# Editing a nanobody against L-2-amino-thiazoline-4-carboxylic acid hydrolase

The target was an archaeal L-2-amino-thiazoline-4-carboxylic acid hydrolase.

Target sequence: MTKATEEMVYLSEAENEVKVVTQRLALLHLAFGRVLVDEFGWEKGKQLIMDAIKEYARRVAERTEAGHQGLPKYGFWERRENGPPICELGKIVKDYGEMDIGSLYCLIDPAKIMWANPDEKMIHTKALTAGDNCCEFETIPTSQKDRDDLFGESRDWSHVDPRLYKFYKKKERKV

Starting nanobody, numbered sequentially along the chain: QVQLQESGGGLVQAGGSLRLSCAASGNSISTYSMGWYRQAPGKEREFVAAIVVSGKTAYADSVKGRFTISRDNAKNTVYLQMNSLKPEDTAVYYCASLPPTYWGQGTQVTVSS

All structures and binding outcomes here are computed predictions, with no affinity measurements behind them.

## Step 1: V52A and A58N

In the binder's CDR2, Val52 lay against target Trp115, Pro118 and Phe151, and Ala58 against target Pro118. The variant came out far behind the starting design in the prediction. It could not be placed reliably on the target. Trimming one nonpolar side chain and making the other polar may have spoiled a hydrophobic fit.

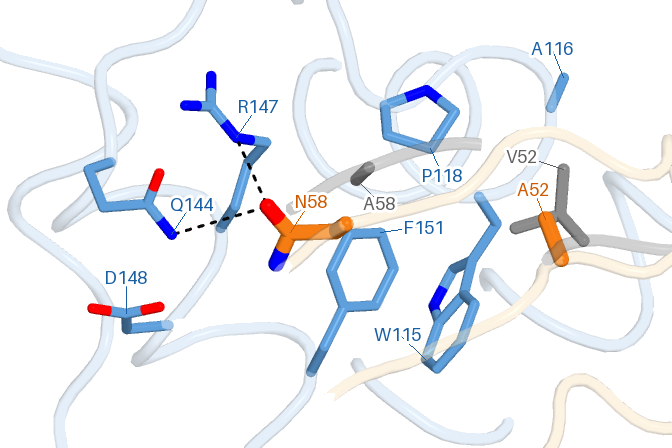
V52A and A58N near target Trp115, Pro118 and Phe151, with old side chains gray, new ones orange and target residues blue. Throughout, dashed lines are the polar contacts of just the one model drawn; the text goes by what most predictions agree on, which may be fewer bonds.

## Step 2: A58I

Ala58, touching target Pro118, was changed alone. Predicted affinity fell. Isoleucine reached target Phe151 as well as Pro118, so extra contact did not help; the space probably suited something smaller than a branched side chain.

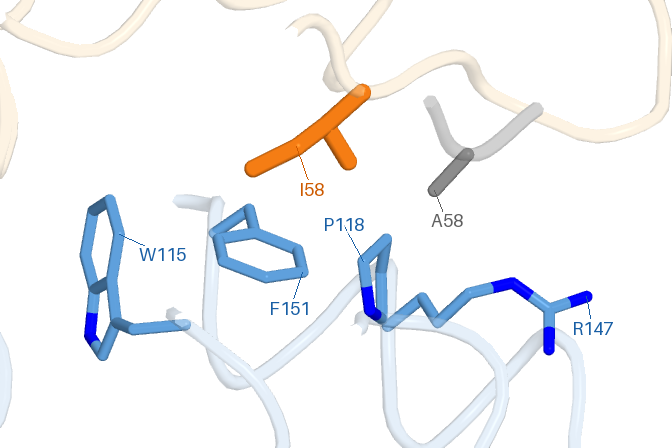
A58I beside target Pro118, Arg147 and Phe151.

## Step 3: T31K, T57L, A58L and Y59W

Thr31 grazed target Glu62, and Thr57 target Pro118 and Asp119. Ala58 met target Pro118, while Tyr59 made a backbone hydrogen bond to target Arg147. This set underperformed heavily in silico. No dependable binding geometry emerged, perhaps because three consecutive residues grew bulkier.

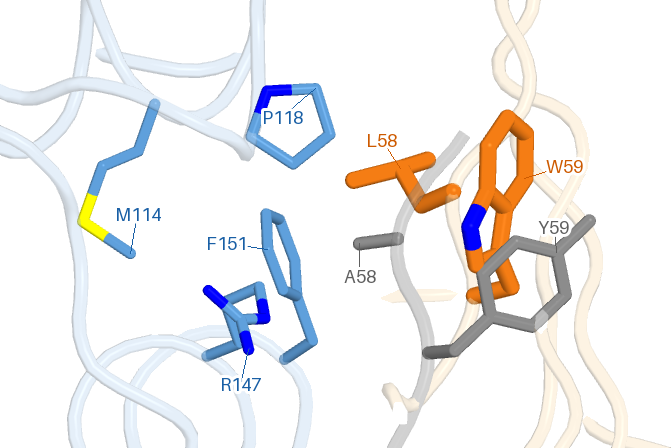
A58L and Y59W near target Pro118, Arg147 and Phe151.

## Step 4: V53Y

Val53 in CDR2 rested against target Glu62. Predicted binding stayed about level, and the edit was not kept. Tyrosine touched target Ala61, Glu62, Glu65 and Trp115 and hydrogen-bonded to the backbone of the first two. The contacts did not explain the lack of gain.

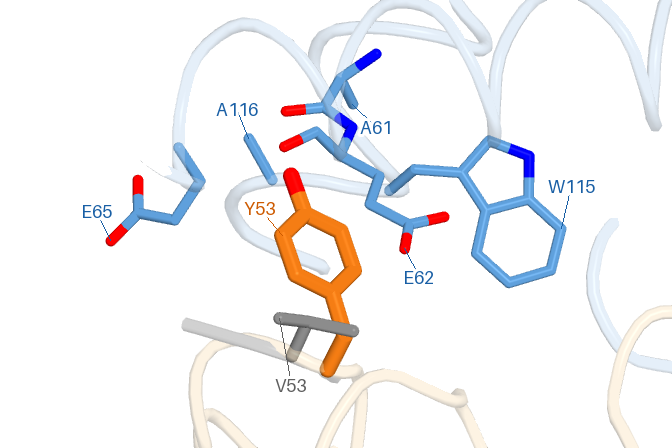
V53Y among target Ala61, Glu62, Glu65 and Trp115.

## Step 5: T31V and V53L

Thr31 and Val53 both met target Glu62, the threonine only faintly. The variant roughly tied with the running best in the prediction. Both replacements reproduced the old contacts, suggesting that modest aliphatic changes mattered little there.

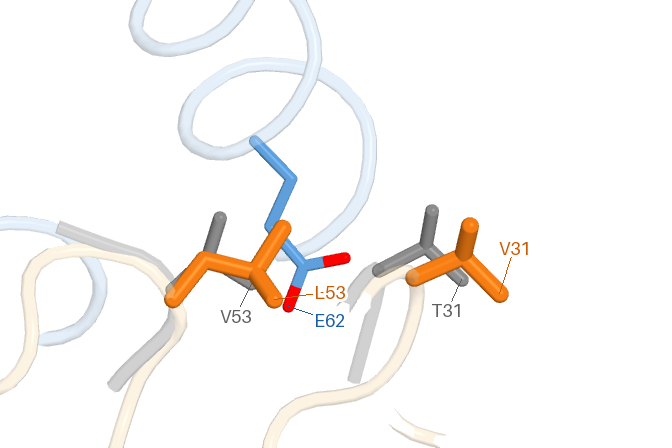
T31V and V53L beside target Glu62.

## Step 6: A50N, V52P, K56N and P99L

Ala50 touched target Phe151, and Val52 the target's Trp115, Pro118 and Phe151 patch. Lys56 met target Asn117, and Pro99 in CDR3 met target Arg58 and Trp115. Predicted affinity dropped steeply. The modelled complex was too uncertain to interpret, though proline may have distorted CDR2, or a polar residue at 50 may have suited the aromatic surface poorly.

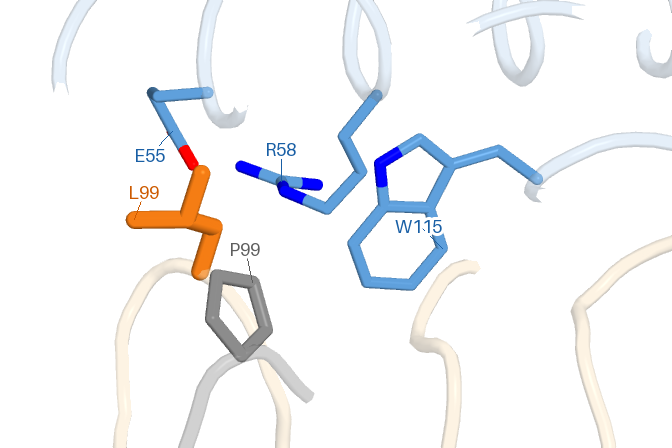
P99L near target Glu55, Arg58 and Trp115, with the variant superimposed on the earlier design's pose.

## Step 7: K56N and T57H

Lys56 lay along target Asn117, while Thr57 brushed target Pro118 and Asp119. The computed outcome hardly moved, leaving the starting design as the running best. Asn56 hydrogen-bonded to the backbone of target Ala116 instead, and target Phe151 traded packing with binder Tyr37 for binder Ala58. These exchanges may have cancelled out.

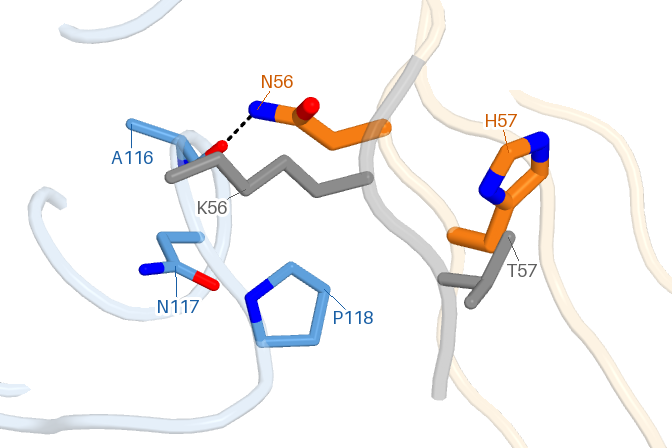
K56N and T57H beside target Ala116, Asn117 and Pro118.

## Step 8: V53F and P100L

Val53 touched target Glu62, and Pro100 in CDR3 touched target Glu153. The pair was predicted to bind better and became the running best.

Phe53 spanned target Glu62 and Glu65, Leu100 covered target Gly152 and Glu153, and binder Ala58 gained target Phe151. Broader packing plausibly outweighed the loosened contacts of binder Ser33, Tyr37 and Ser54, but neither edit could be credited alone.

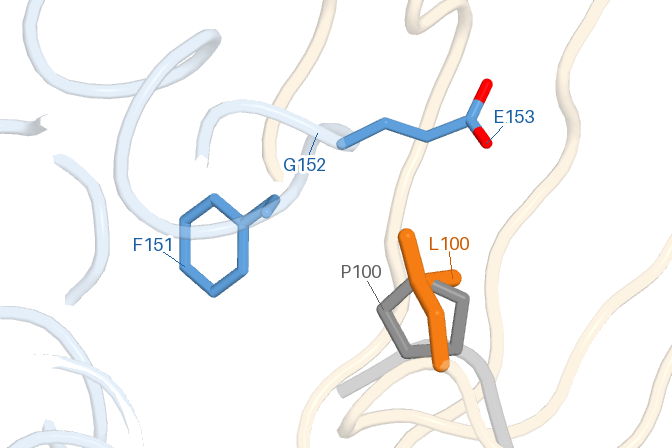
P100L beside target Phe151, Gly152 and Glu153.

## Step 9: A58L and P99H

Ala58 now sat against target Pro118 and Phe151, and Pro99 against target Glu55 and Arg58. By the score, the variant was far inferior. Its placement was unresolved. Crowding at 58 would agree with step 2, although losing proline's rigidity could also have mattered.

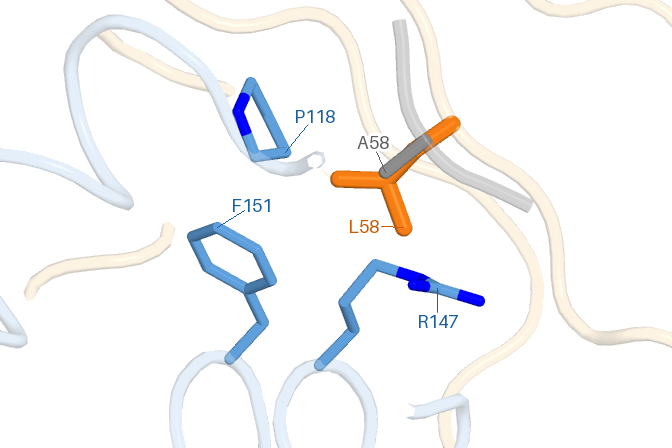
A58L near target Pro118, Arg147 and Phe151.

## Step 10: V52I and L100S

Val52 contacted target Pro118 and Phe151; Leu100 contacted target Gly152 and Glu153. This pair underperformed in silico. Ile52 added target Trp115, but Ser100 held no lasting contact, and binder Lys56 and Pro99 lost target Asn117 and Arg58, respectively. The small, polar serine was a plausible cause, though it was not tested separately.

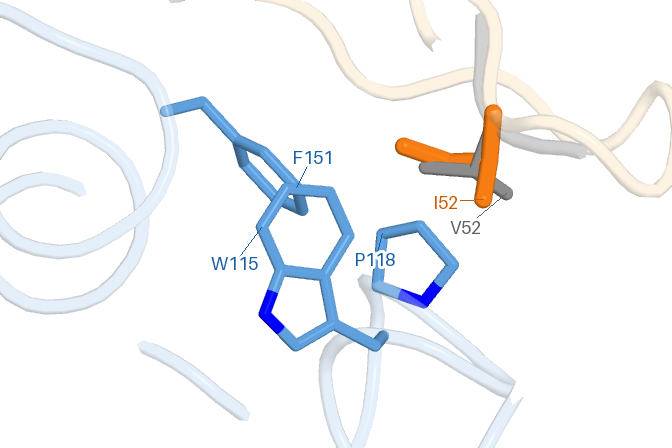
V52I against target Trp115, Pro118 and Phe151.

## Step 11: S33Y, K56Q, L98F and P99N

Ser33 in CDR1 skimmed target Glu62 and Trp115, and Lys56 met target Asn117. Leu98 lay on target Trp115 and Phe151, and Pro99 on target Glu55 and Arg58. The combination was predicted to bind worse.

Tyr33 took over both target aromatics, while Phe98 shifted to target Arg58. Binder Tyr59 and Asp61 lost their backbone hydrogen bonds to the target. Two new rings may have competed for one patch.

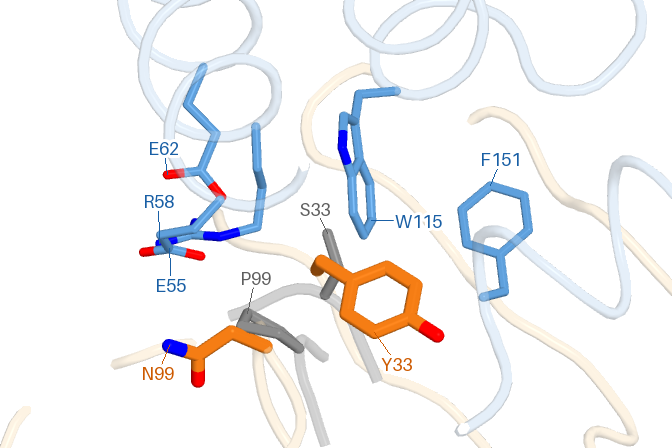
S33Y and P99N near target Glu55, Arg58, Trp115 and Phe151.

## Step 12: V52I, S54Y, A58L and Y59V

Val52 and Ala58 shared target Pro118 and Phe151, Ser54 grazed target Glu65 and Ala116, and Tyr59's backbone bonded to target Arg147. The prediction put this variant far behind. No trustworthy complex resulted, possibly because the enlarged CDR2 no longer fitted.

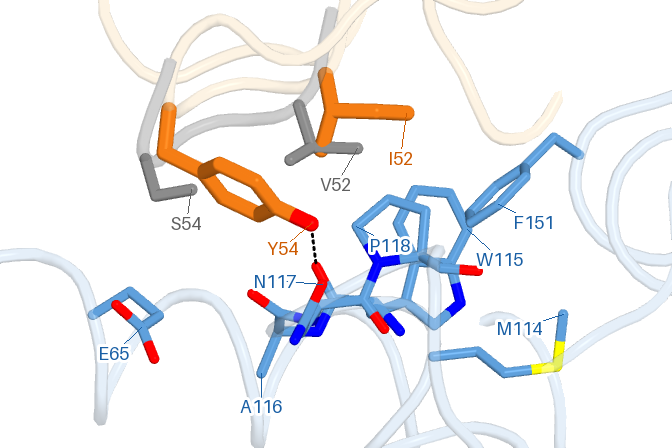
S54Y and V52I near target Glu65, Trp115, Pro118 and Phe151.

## Step 13: S33W

Ser33 made only glancing contact with target Glu62 and Trp115. With tryptophan, predicted affinity fell. The indole lay against target Arg58 and Trp115, while binder Pro99 lost that arginine. As in step 11, a large ring at 33 seemed to displace a CDR3 contact.

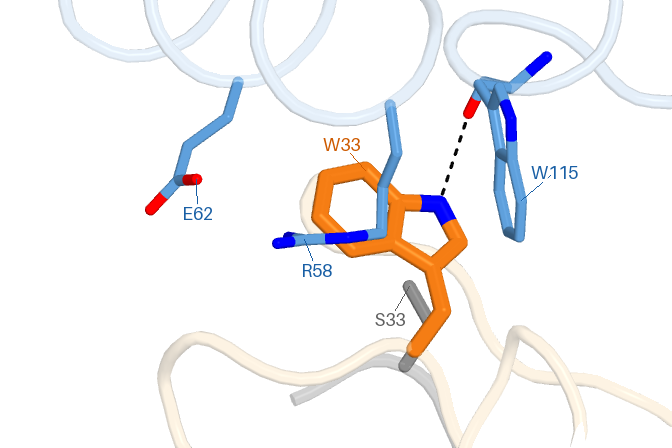
S33W among target Arg58, Glu62 and Trp115.

## Step 14: S54N

Ser54 scarcely reached target Glu65 and Ala116. The variant outperformed the running best in silico, and the edit was carried forward. Asn54 hydrogen-bonded to the backbone of target Ala116, and binder Phe53 gained target Trp115 and Ala116. The longer amide probably bridged the gap more readily than serine and helped seat the neighbouring ring.

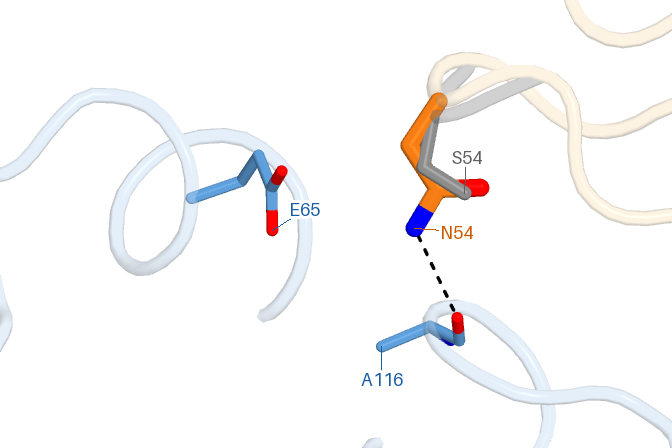
S54N beside target Glu65 and Ala116.

## Step 15: S33I, F53L, N54M and A58L

Ser33 brushed target Trp115, and Phe53 covered target Ala61, Glu62, Glu65, Trp115 and Ala116. Asn54 bonded to target Ala116, and Ala58 met target Pro118 and Phe151. Binding was predicted to be far worse. No reliable contacts could be read, but losing the ring and the amide while enlarging 58 offered several possible causes.

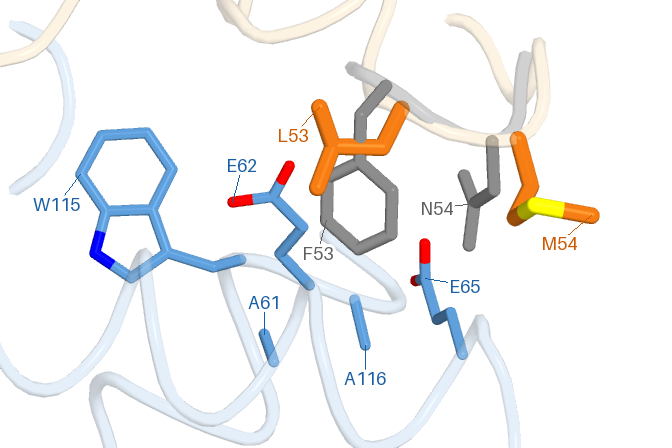
F53L and N54M near target Glu62, Glu65, Trp115 and Ala116.

## Step 16: A58I and L100I

Ala58 touched target Pro118 and Phe151, and Leu100 touched target Glu153. Predicted affinity fell sharply. Ile100 added target Gly152. Ile58 extended to target Arg147, whose hydrogen bond with binder Tyr59 disappeared, and binder Lys56 switched from target Asn117 to Ala116. Bulk at 58 may have nudged CDR2 out of position.

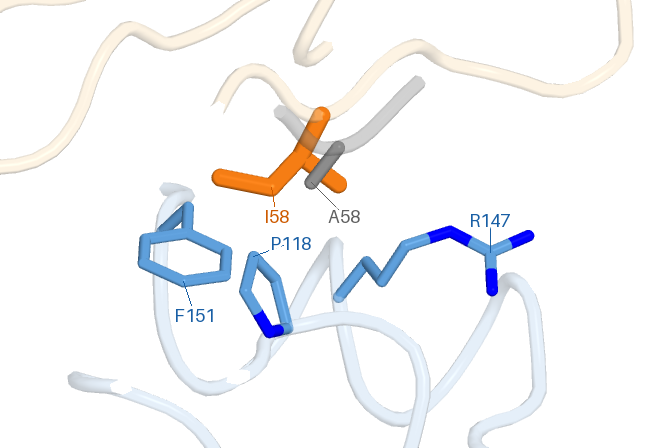
A58I against target Pro118, Arg147 and Phe151.

## Step 17: S33V, V52I, Y59W and L98F

Ser33 grazed target Trp115. Val52 and Leu98 both met target Trp115 and Phe151, the valine also Pro118, and Tyr59's backbone bonded to target Arg147. The variant came out ahead in the prediction, and all four edits were kept.

Val33 settled against target Trp115, Ile52 retained target Pro118 and Phe151, and Phe98 held both target aromatics. Trp59 only skimmed target Gln144 and Arg147, while binder Lys64 no longer sat near that arginine's like charge. Snugger hydrophobic packing and less repulsion may both have helped. Unlike tyrosine in step 11, valine at 33 apparently left room for Phe98.

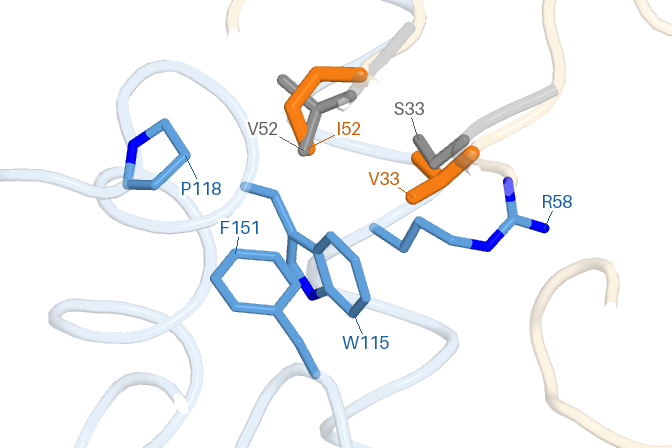
V52I and S33V near target Trp115, Pro118 and Phe151.

## Step 18: T31K and W59Y

Thr31 lightly touched target Glu62, as Trp59 did target Gln144 and Arg147. The result was inferior by the score. Lys31 merely brushed target Arg58 and Glu62, forming no salt bridge. Tyr59 made a backbone hydrogen bond to target Gln144, and binder Leu100 regained target Glu153, so the contacts left the decline unexplained.

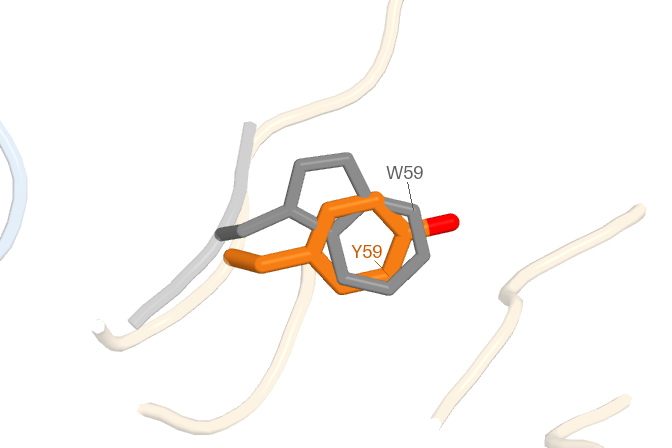
W59Y, with no target residue near enough to be drawn.

## The final design

The overall best came from step 17 and carried S33V, V52I, V53F, S54N, Y59W, L98F and P100L. It was predicted to bind far better than the start, with a confidently modelled interface.

Final sequence: QVQLQESGGGLVQAGGSLRLSCAASGNSISTYVMGWYRQAPGKEREFVAAIIFNGKTAWADSVKGRFTISRDNAKNTVYLQMNSLKPEDTAVYYCASFPLTYWGQGTQVTVSS

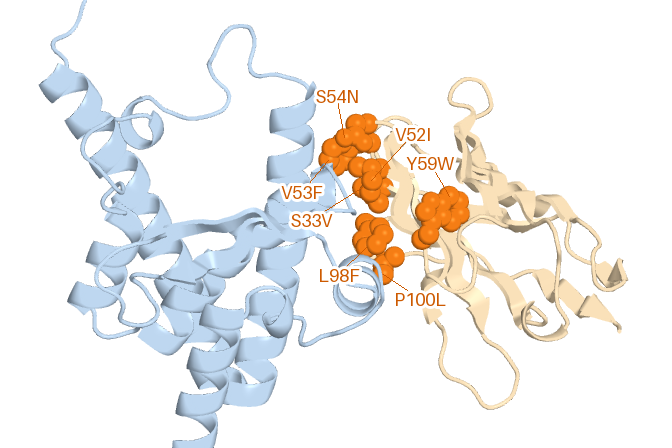
The final complex, with the target pale blue, the binder pale orange and side chains differing from the start as orange spheres.

## What this target wants from a binder

The predictions favored fitted hydrophobic cover over target Trp115, Pro118 and Phe151, supplied by binder Val33, Phe47, Ala50, Ile52, Phe53, Ala58 and Phe98. The new residues among these arrived in groups, so their separate worth remained uncertain, as did that of Trp59 and Leu100.

Around that patch, they favored polar anchors. Binder Asn54, the only isolated gain, ended up hydrogen-bonded to target Glu65 and the Ala116 backbone. In the unedited framework, Tyr37 bonded to the backbone of target Phe151, while Arg45 and Asp61 formed salt bridges with target Glu153 and Arg147, respectively.

They disfavored large aromatics at binder position 33 and, most consistently, bulk at 58, where every variant replacing alanine fell behind. Side chains that left room for their neighbours generally appeared to do better than those that simply touched more of the target.